Edits to a nanobody directed at a DUF433 domain-containing protein

The site on this DUF433 domain-containing protein posed a problem of mixed chemistry. Leucines and aromatic rings lay among acidic, basic and other polar side chains, so a binder had to cover nonpolar surface without stranding charged groups. Every structure here was a prediction, and every outcome was calculated from the modelled interface rather than measured.

Target sequence: MKIQVKHPYITVKQGICGGRPVVKGTRIPVWAIIGYYKKLNYPIEEILKQLPELSPAQIYDAFSFYYDHQKEIEEEIELNSDEGHWKKQPLRDEN

Starting nanobody: QVQLQESGGGLVQPGGSLRLSCAASGTTFIILYMGWYRQAPGKERELVASISVEGKAKYAESVEGRFTISRDNVKNTLYLQMNSLKPEDTAMYYCRDYQLDSWGQGTQVTVSS

Numbering ran sequentially along each chain, not by an antibody scheme. Each candidate was made from the best design so far, called the template, and all edits were in the binder.

Candidate 1. R96Y replaced a CDR3 arginine that only grazed target His85. The predicted consequence was preserved binding, and the template was unchanged. Tyr96 packed against His85, and binder Leu100 gained a backbone hydrogen bond to target Arg27, but these contacts brought no clear advantage.

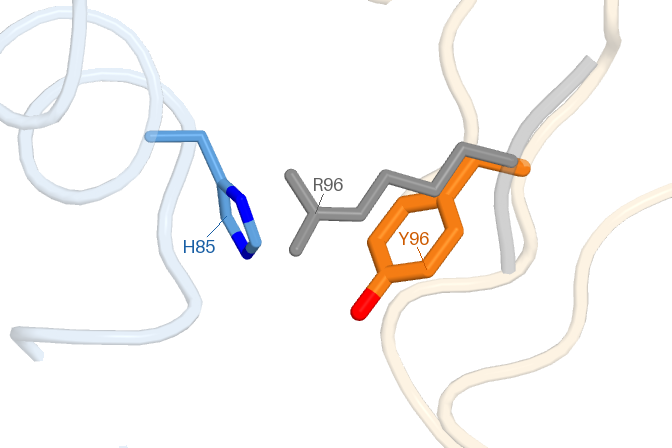
R96Y beside target His85, with the old side chain gray, the new one orange and target residues blue. Each close-up shows one of several predicted models, with close polar atoms joined by dashes; a bond that most other predictions lack is treated as absent in the text.

Candidate 2. S50D/S52G altered CDR2, where Ser50 packed on and hydrogen-bonded to target Trp86 and Ser52 brushed target Asp82. The variant looked like a worse binder than the template in the model. No reliable pose emerged. A carboxylate may have been poorly suited to a spot against tryptophan and near an aspartate.

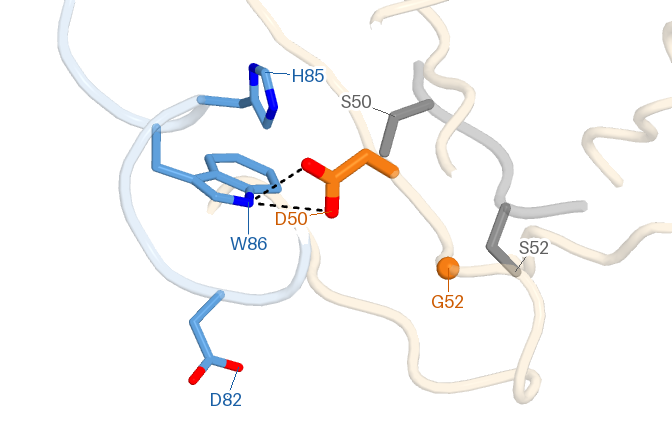
S50D/S52G with target Asp82, His85 and Trp86.

Candidate 3. Y33K/R96S removed a CDR1 ring lying on target Ser81 and Asp82, along with the arginine near target His85. This binder was predicted to underperform the template. Its placement was uncertain; a flexible lysine perhaps could not replace the flat face of tyrosine, although neither edit was tested alone.

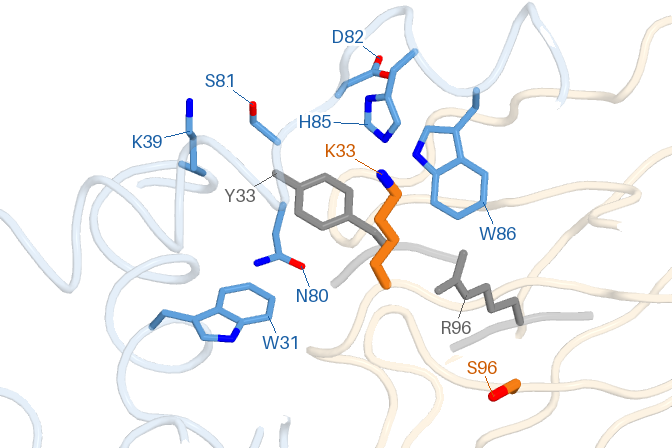
Y33K/R96S with target Ser81, Asp82, His85 and their neighbors.

Candidate 4. T28S/E54G/Y98L changed Thr28, at the fringe of target Gln50, Pro52 and Glu53; Glu54, on target Leu40; and Tyr98, on target His85. Relative to the template, the computed interaction was weaker. The model found no dependable pose. All three side chains became smaller, which may have cost packing.

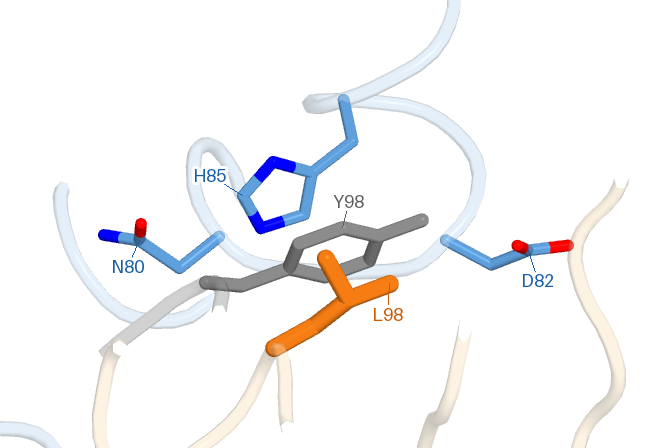
Y98L with target Asn80, Asp82 and His85.

Candidate 5. Y33M/I51Y/L100I replaced Tyr33 on target Ser81 and Asp82, Ile51 at the edge of Asp82, and Leu100 on target Arg27. Swapped into the template, these edits impaired predicted binding. The complex was too uncertain to read, leaving both the lost ring at 33 and the added bulk at 51 as possible causes.

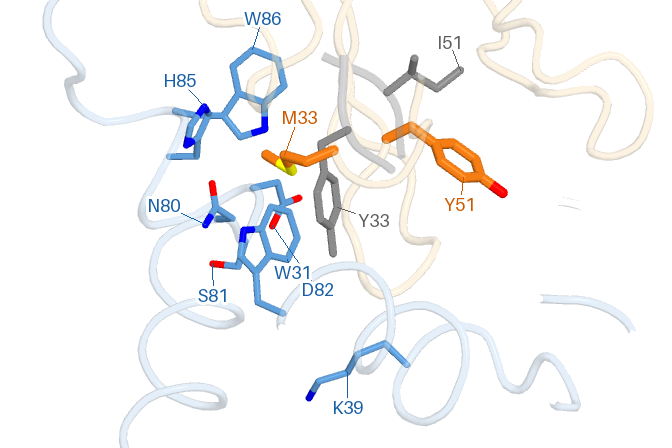
Y33M/I51Y with target Ser81, Asp82, Trp86 and nearby residues.

Candidate 6. T27N/Y33E/I51K changed Thr27, which had no steady target contact, together with Tyr33 and Ile51 near target Asp82. The variant was expected to lose affinity. It had no trustworthy pose. Glu33 might have been repelled by Asp82, and Lys51 put a charge at a position that usually faces the nanobody core.

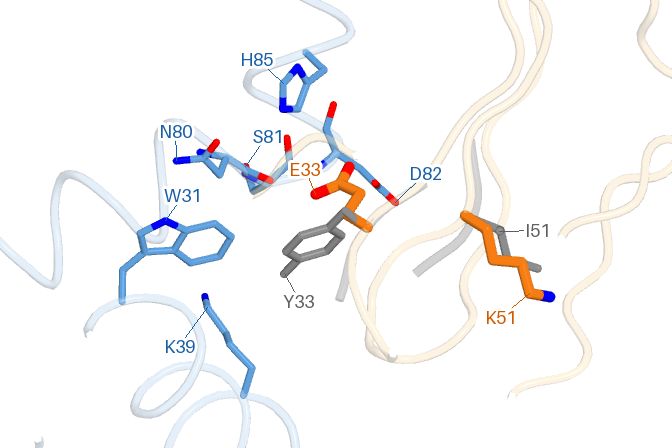
Y33E/I51K, laid onto the earlier pose, with target Asn80, Ser81, Asp82 and their neighbors.

Candidate 7. L32S/S50G shortened Leu32, which rested on target Ala32, Gly35, Tyr36 and Leu40, and removed the Ser50 hydroxyl beside target Trp86. The modelled consequence was weakened binding. No settled pose was obtained, plausibly because serine could not cover the nonpolar patch and glycine had no side chain for hydrogen bonding.

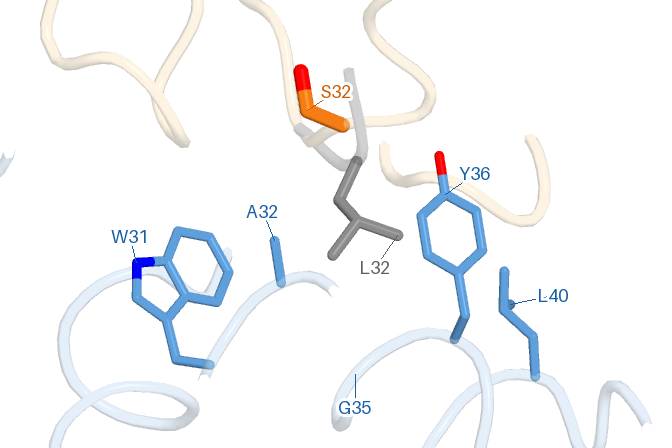
L32S, laid onto the earlier pose, with target Trp31, Ala32, Gly35, Tyr36 and Leu40.

Candidate 8. E54I/Y98T/L100H replaced residues that packed on target Leu40, His85 and Arg27, respectively. The prediction made it look a poorer binder than the template. Its position on the target was unresolved, so contacts could not explain the loss, though the Tyr98 ring was again among the things removed.

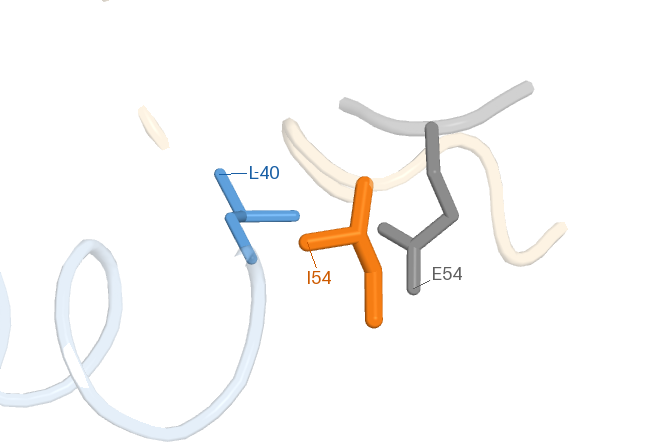
E54I beside target Leu40.

Candidate 9. K58W/Y59V changed Lys58, which formed a salt bridge with target Glu83 and lay on target Trp86, and Tyr59, which skimmed Trp86. This binder fell short of the template in the prediction. It could not be placed reliably. Tryptophan could not have kept the salt bridge, which may have contributed.

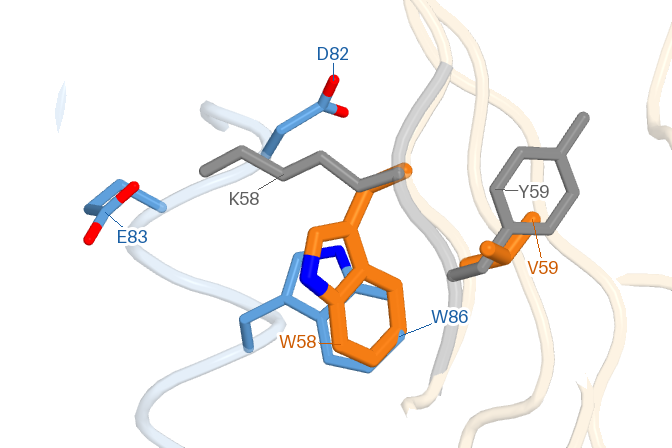
K58W/Y59V, laid onto the earlier pose, with target Asp82, Glu83 and Trp86.

Candidate 10. I30A/Y33I/S50A changed Ile30, which packed on target Gln50 and bonded through its backbone to target Tyr36, as well as Tyr33 on target Ser81 and Asp82 and Ser50 on target Trp86. The modelled interaction was weaker than the template's. The pose was doubtful, perhaps because packing surface and two hydroxyls went at once.

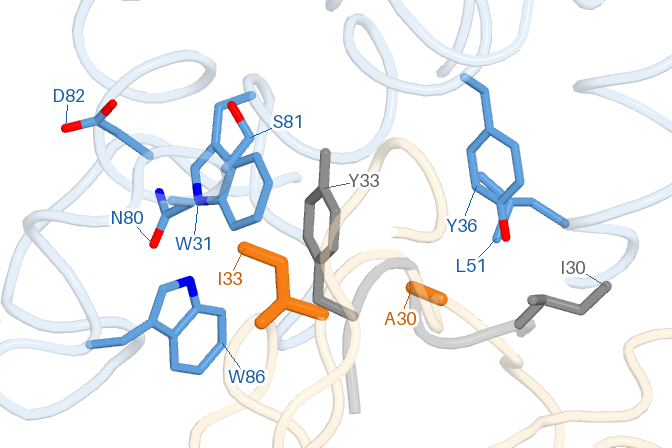
Y33I/I30A with target Tyr36, Ser81, Asp82 and surrounding residues.

Candidate 11. E54Q neutralized the CDR2 glutamate that packed on target Leu40. In the template, this edit left predicted binding essentially unaltered, and it was not kept. Gln54 packed on target Lys39 and hydrogen-bonded to its backbone, suggesting that the negative charge was dispensable in this pose.

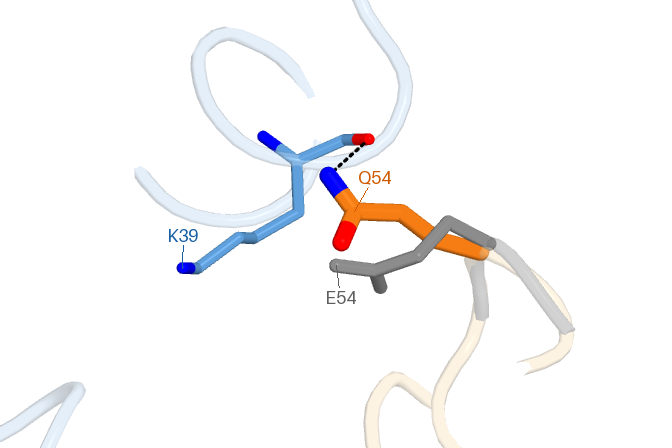
E54Q beside target Lys39, with the old binder laid onto the new pose.

Candidate 12. S52Y/Y98R replaced the serine that brushed target Asp82 and the tyrosine on target His85. The variant was predicted to lose affinity. No credible pose was found; crowding at 52 and loss of the ring at 98 were both possible explanations.

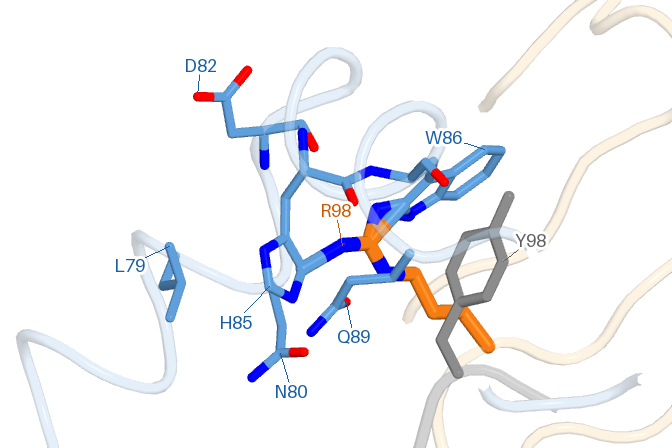
Y98R with target Asp82, His85, Trp86 and nearby residues.

Candidate 13. R96Y/Q99A changed Arg96, at the edge of target His85, and Gln99, on target Trp31 and Ala32. The predicted consequence was greatly strengthened binding, and this became the template. Ala99 packed on Trp31 and made a backbone hydrogen bond to target Arg20, while Tyr96 only grazed His85. Binder Tyr33 and Ser50 gained hydrogen bonds to the target's Ala32 backbone and Asp82, respectively, and binder Ile30 lost its bond to target Tyr36. Since R96Y alone had been neutral, Q99A made the difference, at least alongside Tyr96. A methyl group probably fitted against Trp31 better than a long polar side chain.

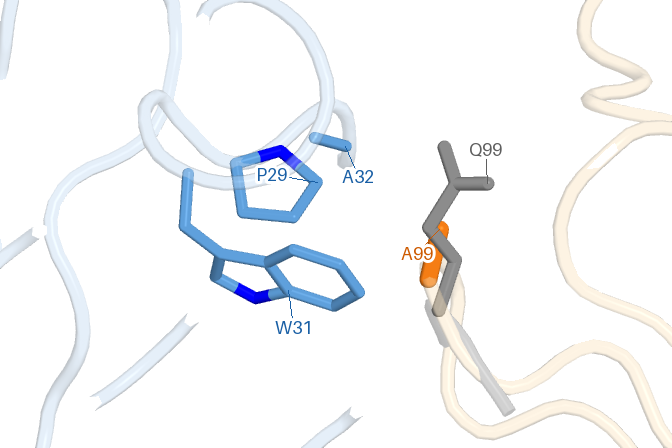
Q99A with target Pro29, Trp31 and Ala32.

Candidate 14. I30V/Y96N/Y98R changed Ile30, now on target Ile28; Tyr96, near target His85; and Tyr98, on His85 and target Asp82. It looked like a worse binder than the new template in the model. Val30 lay on target Tyr36, and Arg98 formed a salt bridge with Asp82 and hydrogen bonds to the backbone of target Asn80 and Ser81. However, Asn96 had no steady contact and binder Tyr33 left target Ala32. The new polar bonds apparently did not offset the losses.

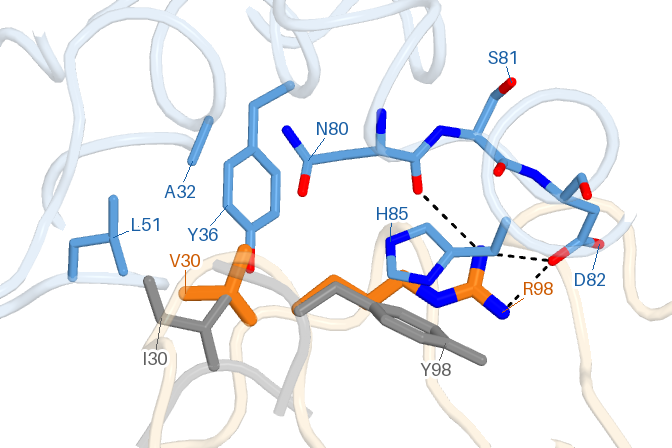
Y98R/I30V with target Tyr36, Asn80, Ser81, Asp82, His85 and other nearby residues.

Candidate 15. Y33H/A57T/L100Q changed Tyr33, on target Trp31 and Ala32; Ala57, which had no steady contact; and Leu100, on target Arg27. This binder was predicted to outbind the template and replaced it. The pose shifted. His33 packed on target Asn80, His85 and Lys88, hydrogen-bonding to Asn80 and the His85 backbone. Thr57 grazed His85, and Gln100 kept both the packing and the backbone bond to Arg27. In the framework, binder Tyr37 reached target Pro90 while Leu47 left target Gln89. A compact polar ring at 33 plausibly suited its new surroundings, but no edit was isolated.

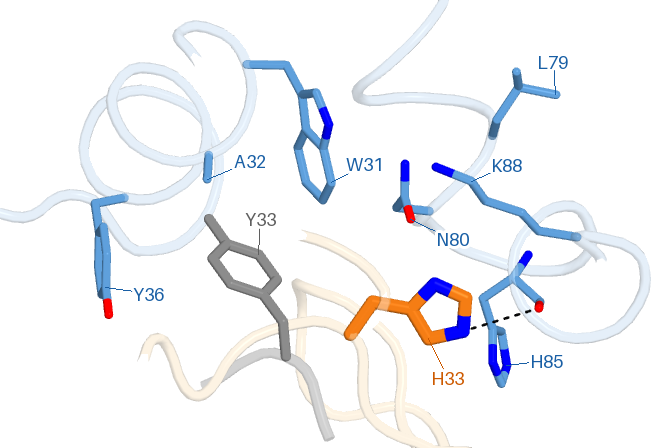
Y33H with target Asn80, His85, Lys88 and surrounding residues.

Candidate 16. Y96N removed a tyrosine that now packed on target Pro90 and hydrogen-bonded to the backbone of target Leu91. Relative to the template, the computed interaction was far weaker. No convincing pose remained. Asparagine was probably too short to cover the proline or reach that backbone, so an edit that was neutral at first had come to matter.

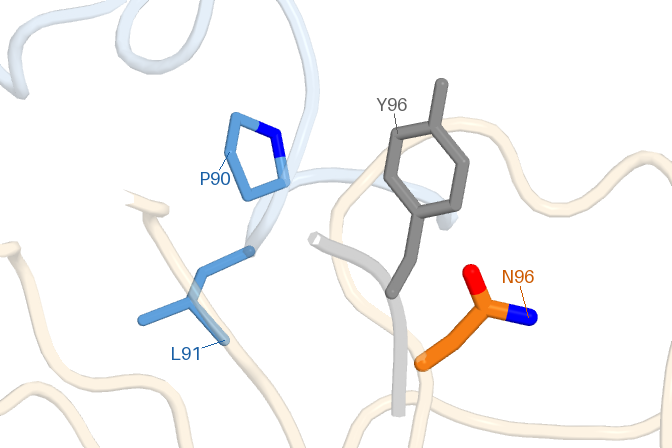
Y96N with target Pro90 and Leu91.

Candidate 17. I31L changed a CDR1 residue in marginal contact with target Tyr36. Swapped into the template, it boosted predicted binding and was carried forward. Leu31 was just as peripheral, and binder Ile30 lost its packing on target Leu51, so the contacts did not explain the gain.

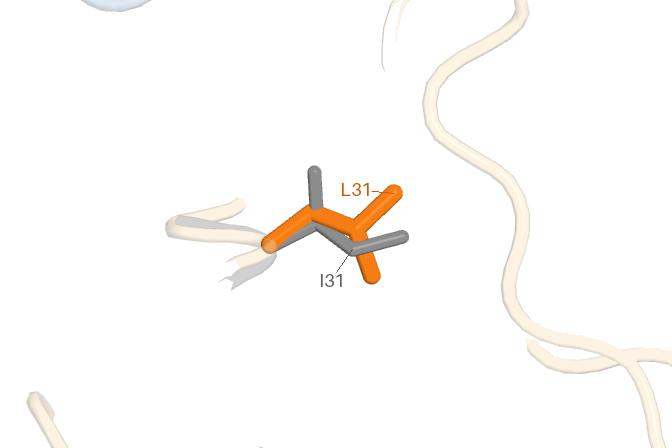
I31L, with no target residue close enough to be drawn.

Candidate 18. E54W/Q100Y/D101W replaced Glu54, salt-bridged to target Lys39 but also close to the like charge of target Asp82; Gln100, on target Arg27; and Asp101, on target Leu91 and Arg92. The variant was expected to lose much of the template's affinity. It adopted a different pose, with Trp54 among target residues including Trp31, Tyr36 and Asn80, Tyr100 scarcely reaching Arg27, and Trp101 on target Pro90. The added bulk may have displaced a better-matched arrangement.

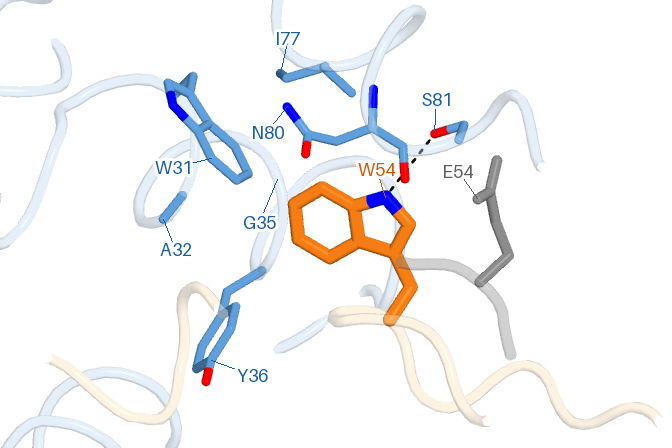
E54W with target Trp31, Tyr36, Asn80, Ser81 and their neighbors.

Candidate 17 was the best design overall. It carried I31L/Y33H/A57T/R96Y/Q99A/L100Q and was predicted to bind far better than the starting nanobody, with a confidently modelled interface.

Final nanobody: QVQLQESGGGLVQPGGSLRLSCAASGTTFILLHMGWYRQAPGKERELVASISVEGKTKYAESVEGRFTISRDNVKNTLYLQMNSLKPEDTAMYYCYDYAQDSWGQGTQVTVSS

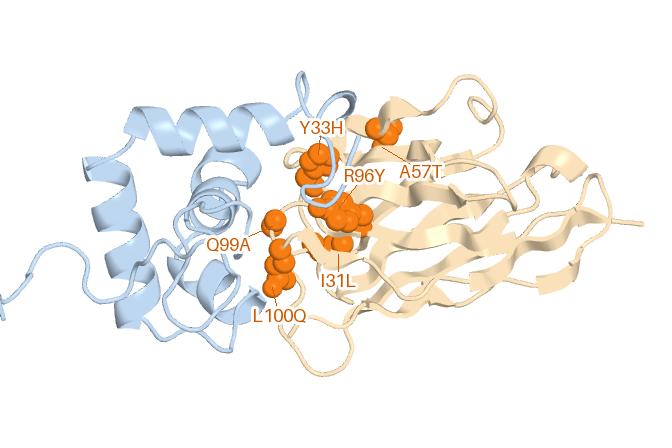
The final complex, with the target pale blue, the binder pale orange and side chains that differ from the start as orange spheres.

The predictions most directly favored tyrosine at binder position 96 against target Pro90 and Leu91, paired with a small residue at 99 against target Pro29 and Trp31. They also favored leucine at 31, for unclear reasons. With less certainty, they favored a polar ring at 33 between target Asn80, His85 and Lys88, a nonpolar residue at 32 on target Ala32 and Tyr36, serine at 50 by target His85 and Trp86, and tyrosine at 98 by target Lys88. Binder Glu54 met target Lys39, and the backbone at 100 held target Arg27. The predictions disfavored shortening Tyr96 and, in combined edits only, removing the rings at 33 or 98, replacing Ser50, or loading 54, 100 and 101 with large aromatics.